User: How does a binder grip a site that combines a strand's backbone, which needs hydrogen-bond partners, with nonpolar side chains that need covering? The target is the sulfur reduction protein DsrE from Pseudomonadota.

Target: MRLGIVITDEAFAAHASGLLDAAIARGWKVQCFLTDTGVNLLADAGFLERARAHPDTVTVCEHSVEHHAAGRFGREGLAGPVVFGGQYQNAQLAHLCDQVLVF

Starting binder: QKYDPSRGPFIVRLDGDNAIVWSKHGVRIVKRSKADRLIRQLIYHIEDFIEIKDIAKIDVDKLN

Structure prediction before any mutation:
């Protein structure tokens, strides 16, 4: 069982964290993709803690980081637990997950 | 990402003070605070009450 979570807006950091916690506690596999201003969830300490606790669960769009992060977080601190990718990874999430939620 | 209601209960997009909610039951424009409550209700249902396949059965009109 696999849940896809796409975050397009930075307003949803708490919601994304709650969804990750709930799905993981249920034993579901989770893929989370951050794009547009949603990349700024990586500047949220609570969400970043979750991304680090679950390596390879969170993918971030490189182009969105370039356009929306404004230096709010560093790539070196994210290497390893967070996957950098693009719309191809987002399309794979849409095909592989049993359910997809978009915020 | 393209909307597909068979694969999830809703997609939420912010539009100023409102949110656009897409689900298998239709498209609604609601206040942002209501969108927040809908998402928190979804989280509550996932925590204890539903299987992943049942997410698509959630009626957003009844989550108030």
């Amino acid at each position: 069982m696999r849940l896809g979570i796409v975050i397009t807006d930075e307003a949803f950091a708490a919601h994304a964290s709650g969804l990750l916690d709930a799905a993981i506690a249920r034993g579901w596999k989770v893929q989370c993709f951050l794009t547009d201003t949603g990349v700024n969830l990586l500047a949220d300490a609570g969400f970043l803690e979750r991304a680090r606790a679950h390596p390879d669960t969170v993918t971030v769009c490189e182009h969105s980081v370039e356009h929306h992060a404004a230096g709010r977080f560093g790539r070196e601190g994210l290497a390893g637990p967070v996957v950098f990718g693009g719309q191809y990874q987002n399309a794979q999430l849409a095909h592989l997950c049993d359910q997809v939620l978009v915020f | 990402q393209k909307y597909d209601p068979s694969r999830g209960p809703f997609i939420v997009r912010l539009d100023g003070d409102n949110a656009i909610v897409w689900s298998k039951h239709g498209v609604r424009i609601v206040k942002r605070s209501k969108a927040d409550r809908l998402i928190r209700q979804l989280i509550y249902h996932i925590e204890d009450f539903i299987e992943i396949k049942d997410i698509a059965k959630i009626d957003v009109d009844k989550l108030n």

Model: This binder lays a strand along target V100 to F103, sets its first helix against target H15 to R26, and brings its second to target W28. All structures and outcomes here are computed predictions, not assay results. Each design is compared with its parent, the best so far.

User: Does F10I/F49G make the binder attach better?

Model: Yes, far better in the prediction, and this becomes the parent. On the binder's strand, F10 touches target F103, whereas I10 rests on target L101 and forms backbone hydrogen bonds with V100 and V102. Binder loop position 49 only grazes target R26 either way. Better strand pairing may explain the gain, though neither substitution is isolated.

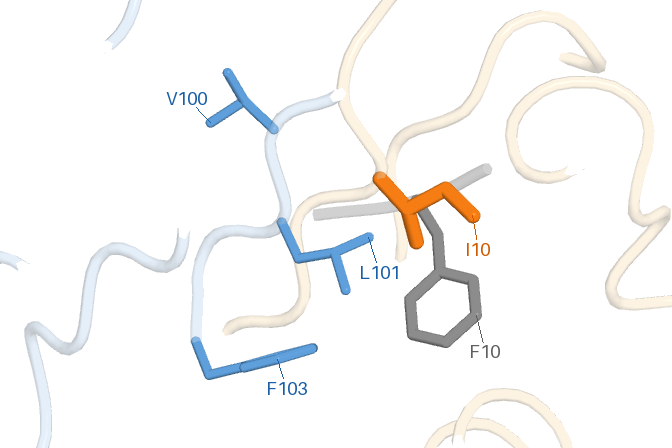
F10I beside target V100, L101 and F103, with the old side chain gray, the new orange and target residues blue. Throughout, dashed lines are the polar contacts of just the one model drawn; the description keeps to bonds found in a majority of the models.

User: Does I43M/I50V raise, lower or preserve binding?

Model: It lowers predicted binding sharply. In the parent, helical I43 covers target G18 and L19, and the loop backbone at I50 bonds to target R26. The variant has no reliable pose, leaving the cause open.

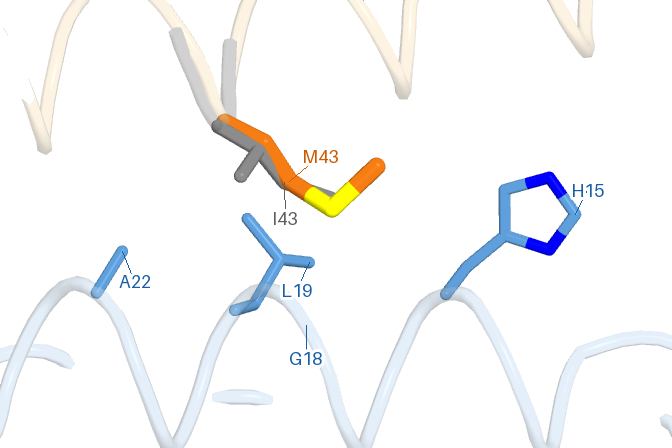
I43M with target H15, G18, L19 and A22.

User: D36N/I52V would impair recognition. True?

Model: True, and severely, by prediction. In the binder's first helix, N36 touches target H15 without the hydrogen bond D36 makes. In the second, the shorter V52 keeps target M1, W28 and Q99 but loses R2, L3 and D98. Either loss could matter.

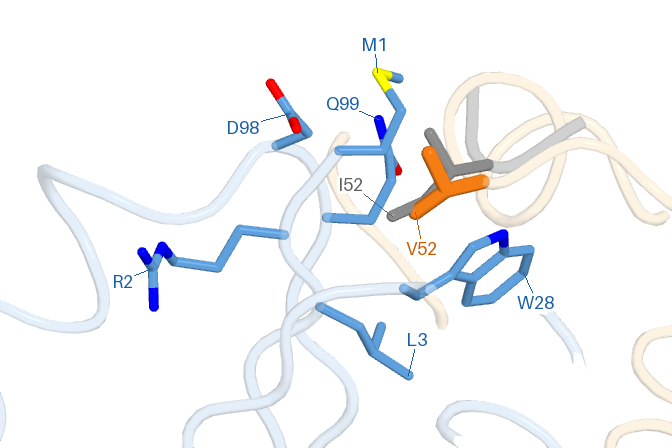
I52V with target M1, L3, W28 and Q99.

User: Is Q1M/I10A tighter or looser than the parent?

Model: Looser, as modelled. The binder's new terminal methionine settles against target V6, A94 and V100, but A10 lacks the backbone bonds of I10. Binder I11 replaces V12 in pairing with target V102, suggesting that the strand slips out of register.

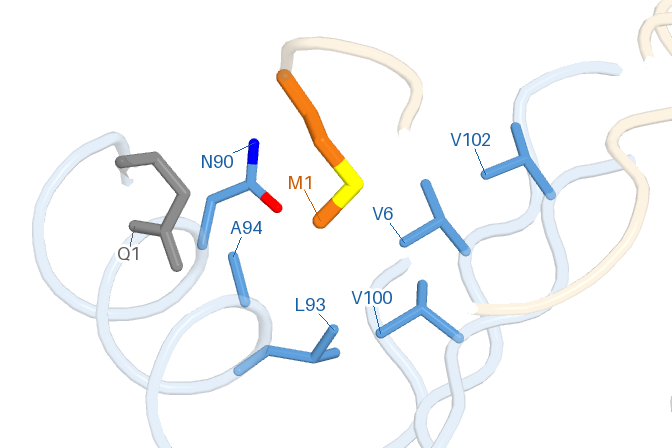
Q1M near target V6, A94 and V100, with the old binder laid onto the new pose.

User: Does the binder attach better with S23T/I52F?

Model: No, it is predicted to attach far less well, with no dependable pose. Binder loop residue S23 has no steady contact, while I52 nestles among target M1, L3 and W28. A phenyl ring may be too bulky there, though S23T could contribute.

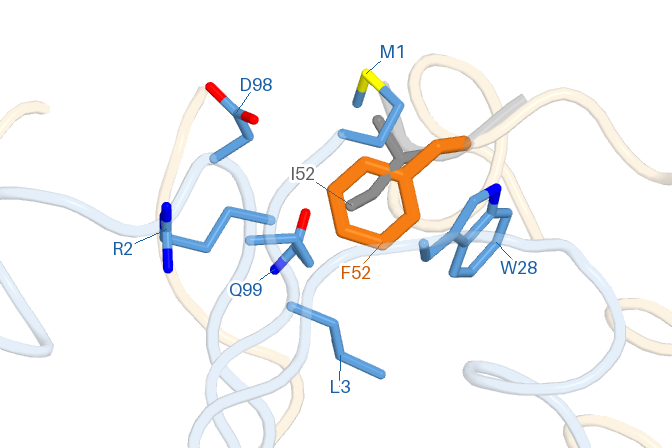
I52F with target M1, L3, W28 and Q99.

User: Consider I46L. What happens to binding?

Model: Predicted binding drops steeply, and the pose becomes uncertain. Helical I46 lies against target A22 and W28, its backbone bonding to R26. Leucine is equally large and similarly nonpolar, so isoleucine's branching probably matters.

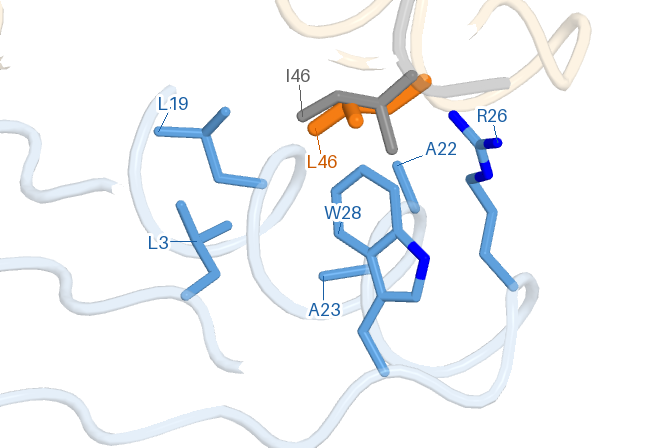
I46L with target A22, R26 and W28.

User: Would I11F/I52R impair recognition?

Model: Yes, greatly, in a prediction that yields no trustworthy pose. The parent's I11 leans on target V102, and I52 fills the largely nonpolar patch by target W28. Arginine's charge plausibly suits that patch poorly, but the added ring may also interfere.

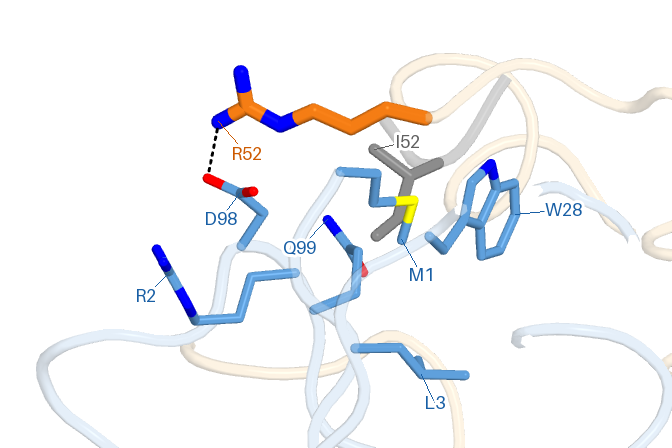
I52R with target L3, W28, D98 and Q99.

User: Is L42I/I46H a tighter or looser binder?

Model: Much looser, as computed, and it cannot be placed reliably. In the parent's first helix, L42 meets target L101 and I46 meets target A22 and W28. Given the I46L result, the polar histidine is a reasonable suspect.

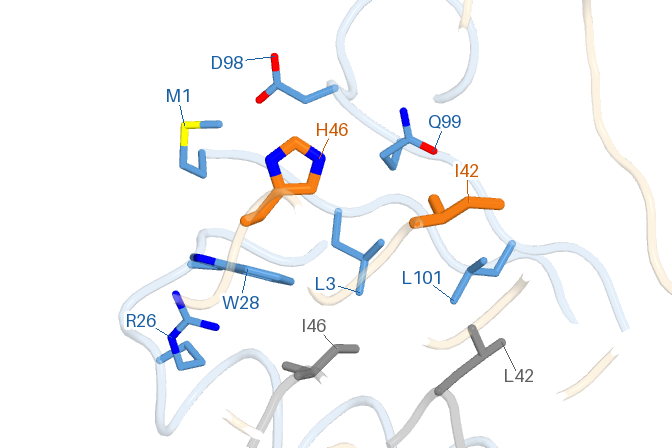
L42I/I46H laid onto the parent's pose, near target L3, R26, W28 and L101.

User: Does K2H/L42I improve attachment?

Model: Yes, by a large predicted margin, making this the new parent. Binder position 42 touches target L101 with either side chain, and loop position 2 has no steady contact before or after. The contacts do not explain the gain, but it points further toward I46H as the previous design's problem.

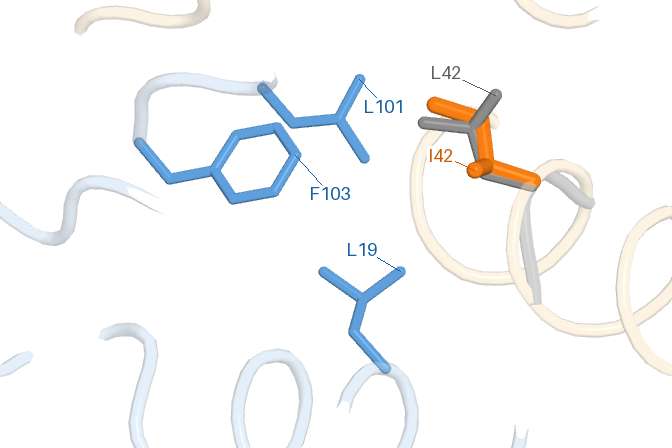
L42I with target L19, L101 and F103.

User: Does I10E/R13E raise, lower or preserve binding?

Model: It greatly lowers modelled binding. Neither glutamate holds a contact, whereas I10 pairs with target V100 and V102 and R13 brushes target T8. The pose shifts, and binder V12 also loses its backbone bond. Added negative charge may disfavor pairing along this nonpolar strand.

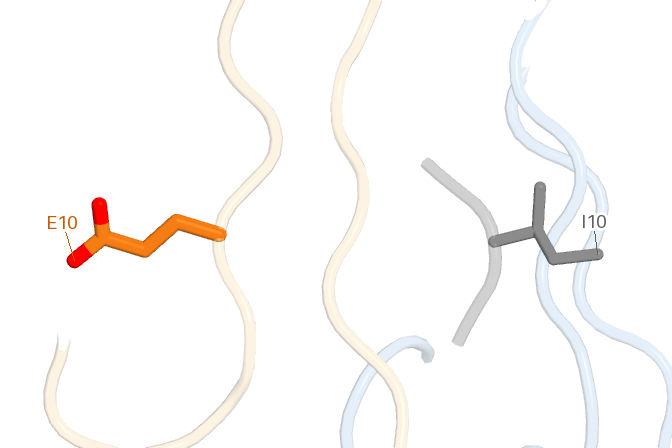
I10E, with the old binder laid onto the new pose and no target residue near enough to draw.

User: I11L would impair recognition. True?

Model: True, predicted recognition weakens. Both side chains reach from the binder's strand to target V102, so the contacts offer no explanation. Leucine's lower preference for strands is one possibility.

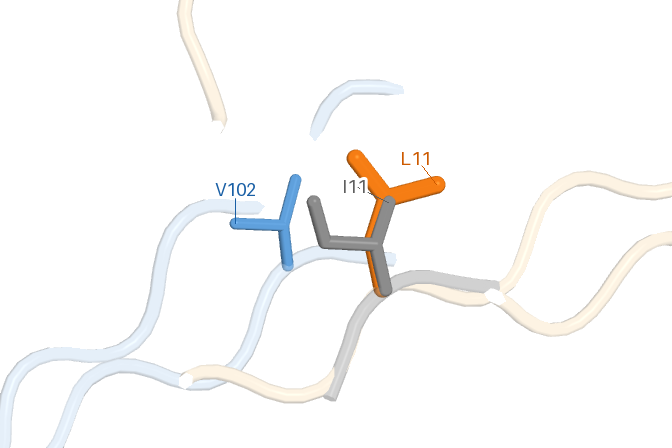
I11L with target V102.

User: Is I50D tighter or looser?

Model: Looser, by prediction. The binder's loop keeps its backbone bond to target R26 and even adds one through G49. Aspartate forms no salt bridge with that arginine, and the contacts leave the decline unexplained.

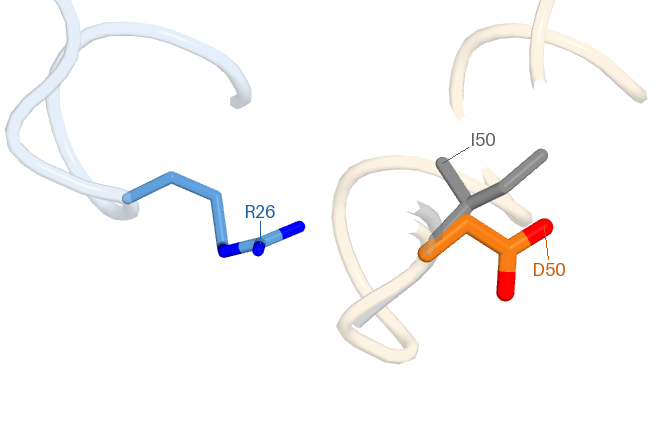
I50D with target R26.

User: Does I50Y/I55D attach better?

Model: No, modelled attachment is far poorer, without a credible pose. The parent's I50 backbone bonds to target R26, while I55, in the second helix, covers target W28 and Q99. Aspartate is probably a poor cover for tryptophan, although its effect is not isolated.

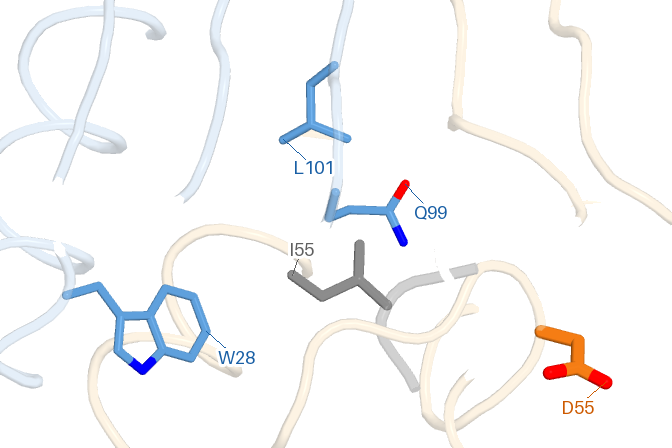
I55D laid onto the parent's pose, near target W28, Q99 and L101.

User: What does R40K/I50D do to binding?

Model: It lowers predicted binding. Binder helix position 40 has no steady contact either way, and D50 retains the backbone bond to target R26. The result resembles I50D alone, so lysine offers no evident rescue.

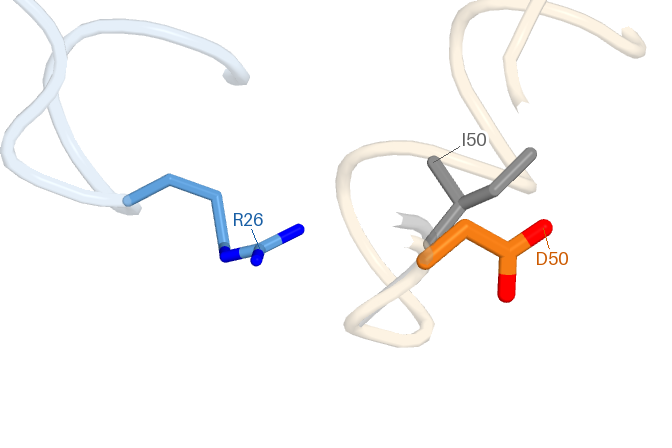
I50D, from R40K/I50D, with target R26.

User: Would V12L impair recognition?

Model: Yes, the computed loss is large. Like valine, binder L12 pairs with target V102 and touches F103. The unchanged contacts give no reason, though a compact, beta-branched residue may fit this strand position better.

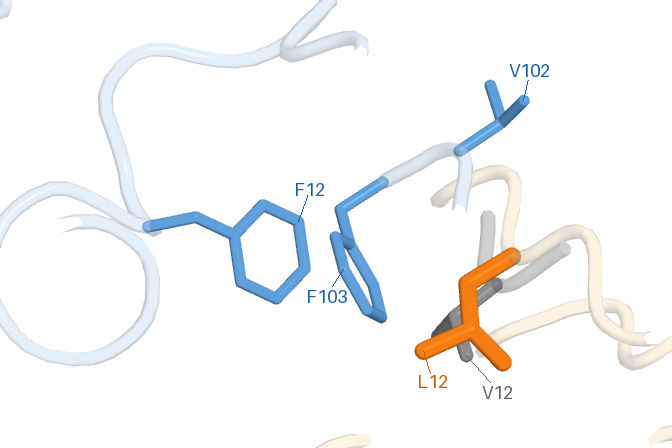
V12L with target F12, V102 and F103.

User: Is P9I/A56F tighter or looser?

Model: Far looser, as predicted. Binder loop position 9 trades packing against target V100 for a backbone bond to V102, and F56 in the second helix presses on target Q99, which alanine only skims. These added contacts do not account for the loss.

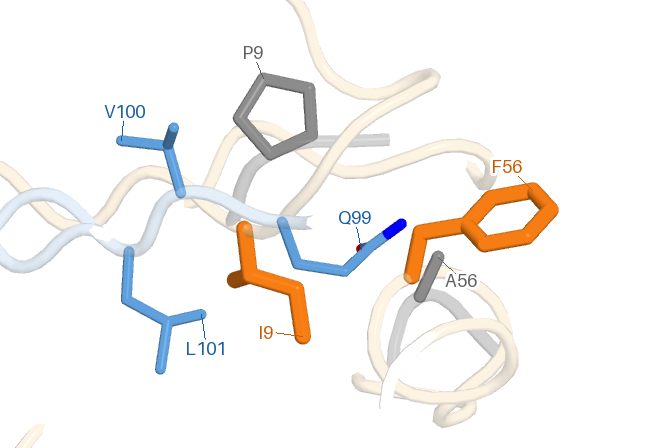
P9I/A56F with target Q99, V100 and L101.

User: Does I11V/R13L improve attachment?

Model: No, expected attachment is much weaker. On the binder's strand, V11 still meets target V102, and L13 grazes target T8 as arginine does. A smaller side chain or a lost charge could be responsible, but the contacts cannot say.

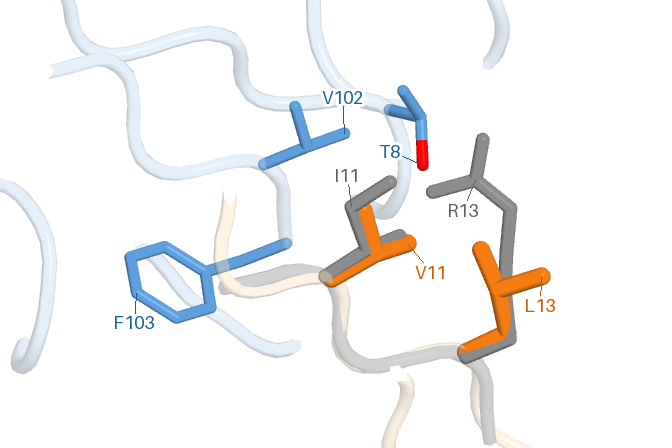
I11V/R13L with target T8, V102 and F103.

User: Consider P9T. Does it raise, lower or preserve binding?

Model: It raises predicted binding and is carried forward. T9 keeps proline's contact with target V100. Binder Y3 gains packing on target V6 and a hydrogen bond to N90, and binder G8 bonds to target Q99, although binder R7 releases target C97. Removing proline's constraint may let the loop settle differently.

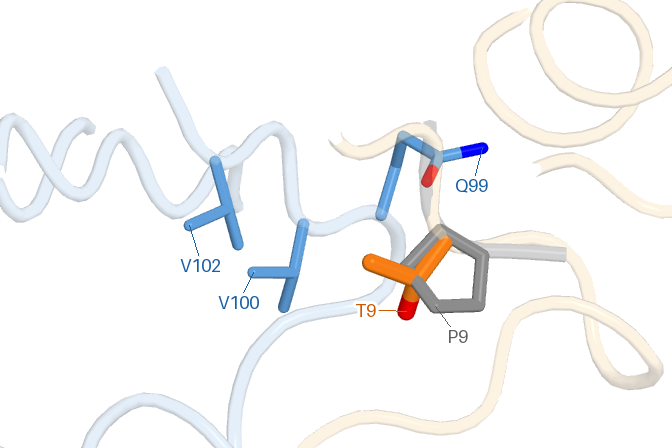
P9T with target Q99, V100 and V102.

User: G8D/T9Y would impair recognition. True?

Model: True, according to the prediction. The two loop positions keep their contacts with target Q99 and V100. Binder R7 gains bonds to the target backbone at A94 and C97, but binder Y3 loses target V6, N90 and A94, perhaps an unfavorable exchange.

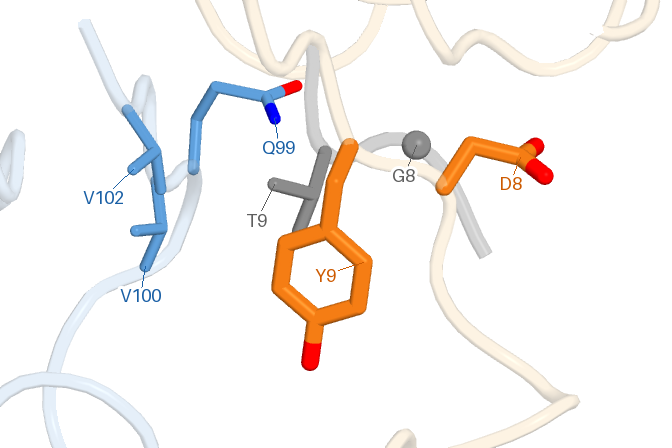
G8D/T9Y with target Q99, V100 and V102.

User: Which design is best overall?

Model: The one carrying K2H/P9T/F10I/L42I/F49G, which has a confidently modelled interface and is predicted to bind far better than the start.

Final binder: QHYDPSRGTIIVRLDGDNAIVWSKHGVRIVKRSKADRLIRQIIYHIEDGIEIKDIAKIDVDKLN

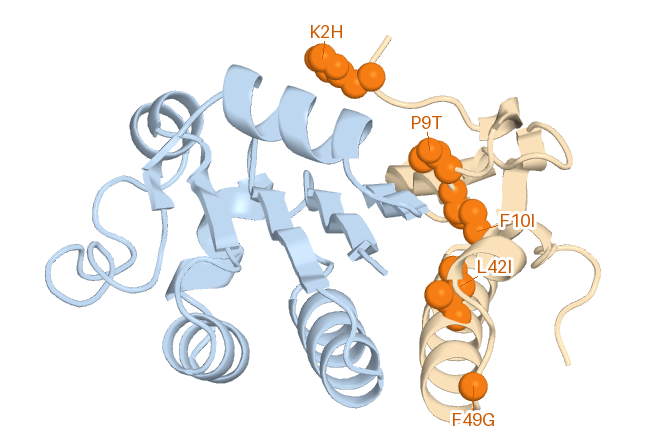
The final complex, with the target pale blue, the binder pale orange and side chains that differ from the start as orange spheres.

User: What does this target want from a binder?

Model: The predictions favor a nonpolar, beta-branched strand, with binder I10, I11 and V12 lying along target V100 to F103. Ahead of it, they prefer threonine to proline at position 9, in a loop where binder H2 and Y3 reach target A94.

They also favor isoleucines around target W28, at binder positions 46, 52 and 55, although only position 46 is varied alone. Binder D36, I39 and I43 line the target helix from H15 to L19, with less direct evidence for what each needs.

The changes to avoid are leucine at binder positions 11, 12 or 46, aspartate at 50, and probably charge at 10, 52 or 55. Side-chain shape appears to matter here even when nonpolar character is preserved.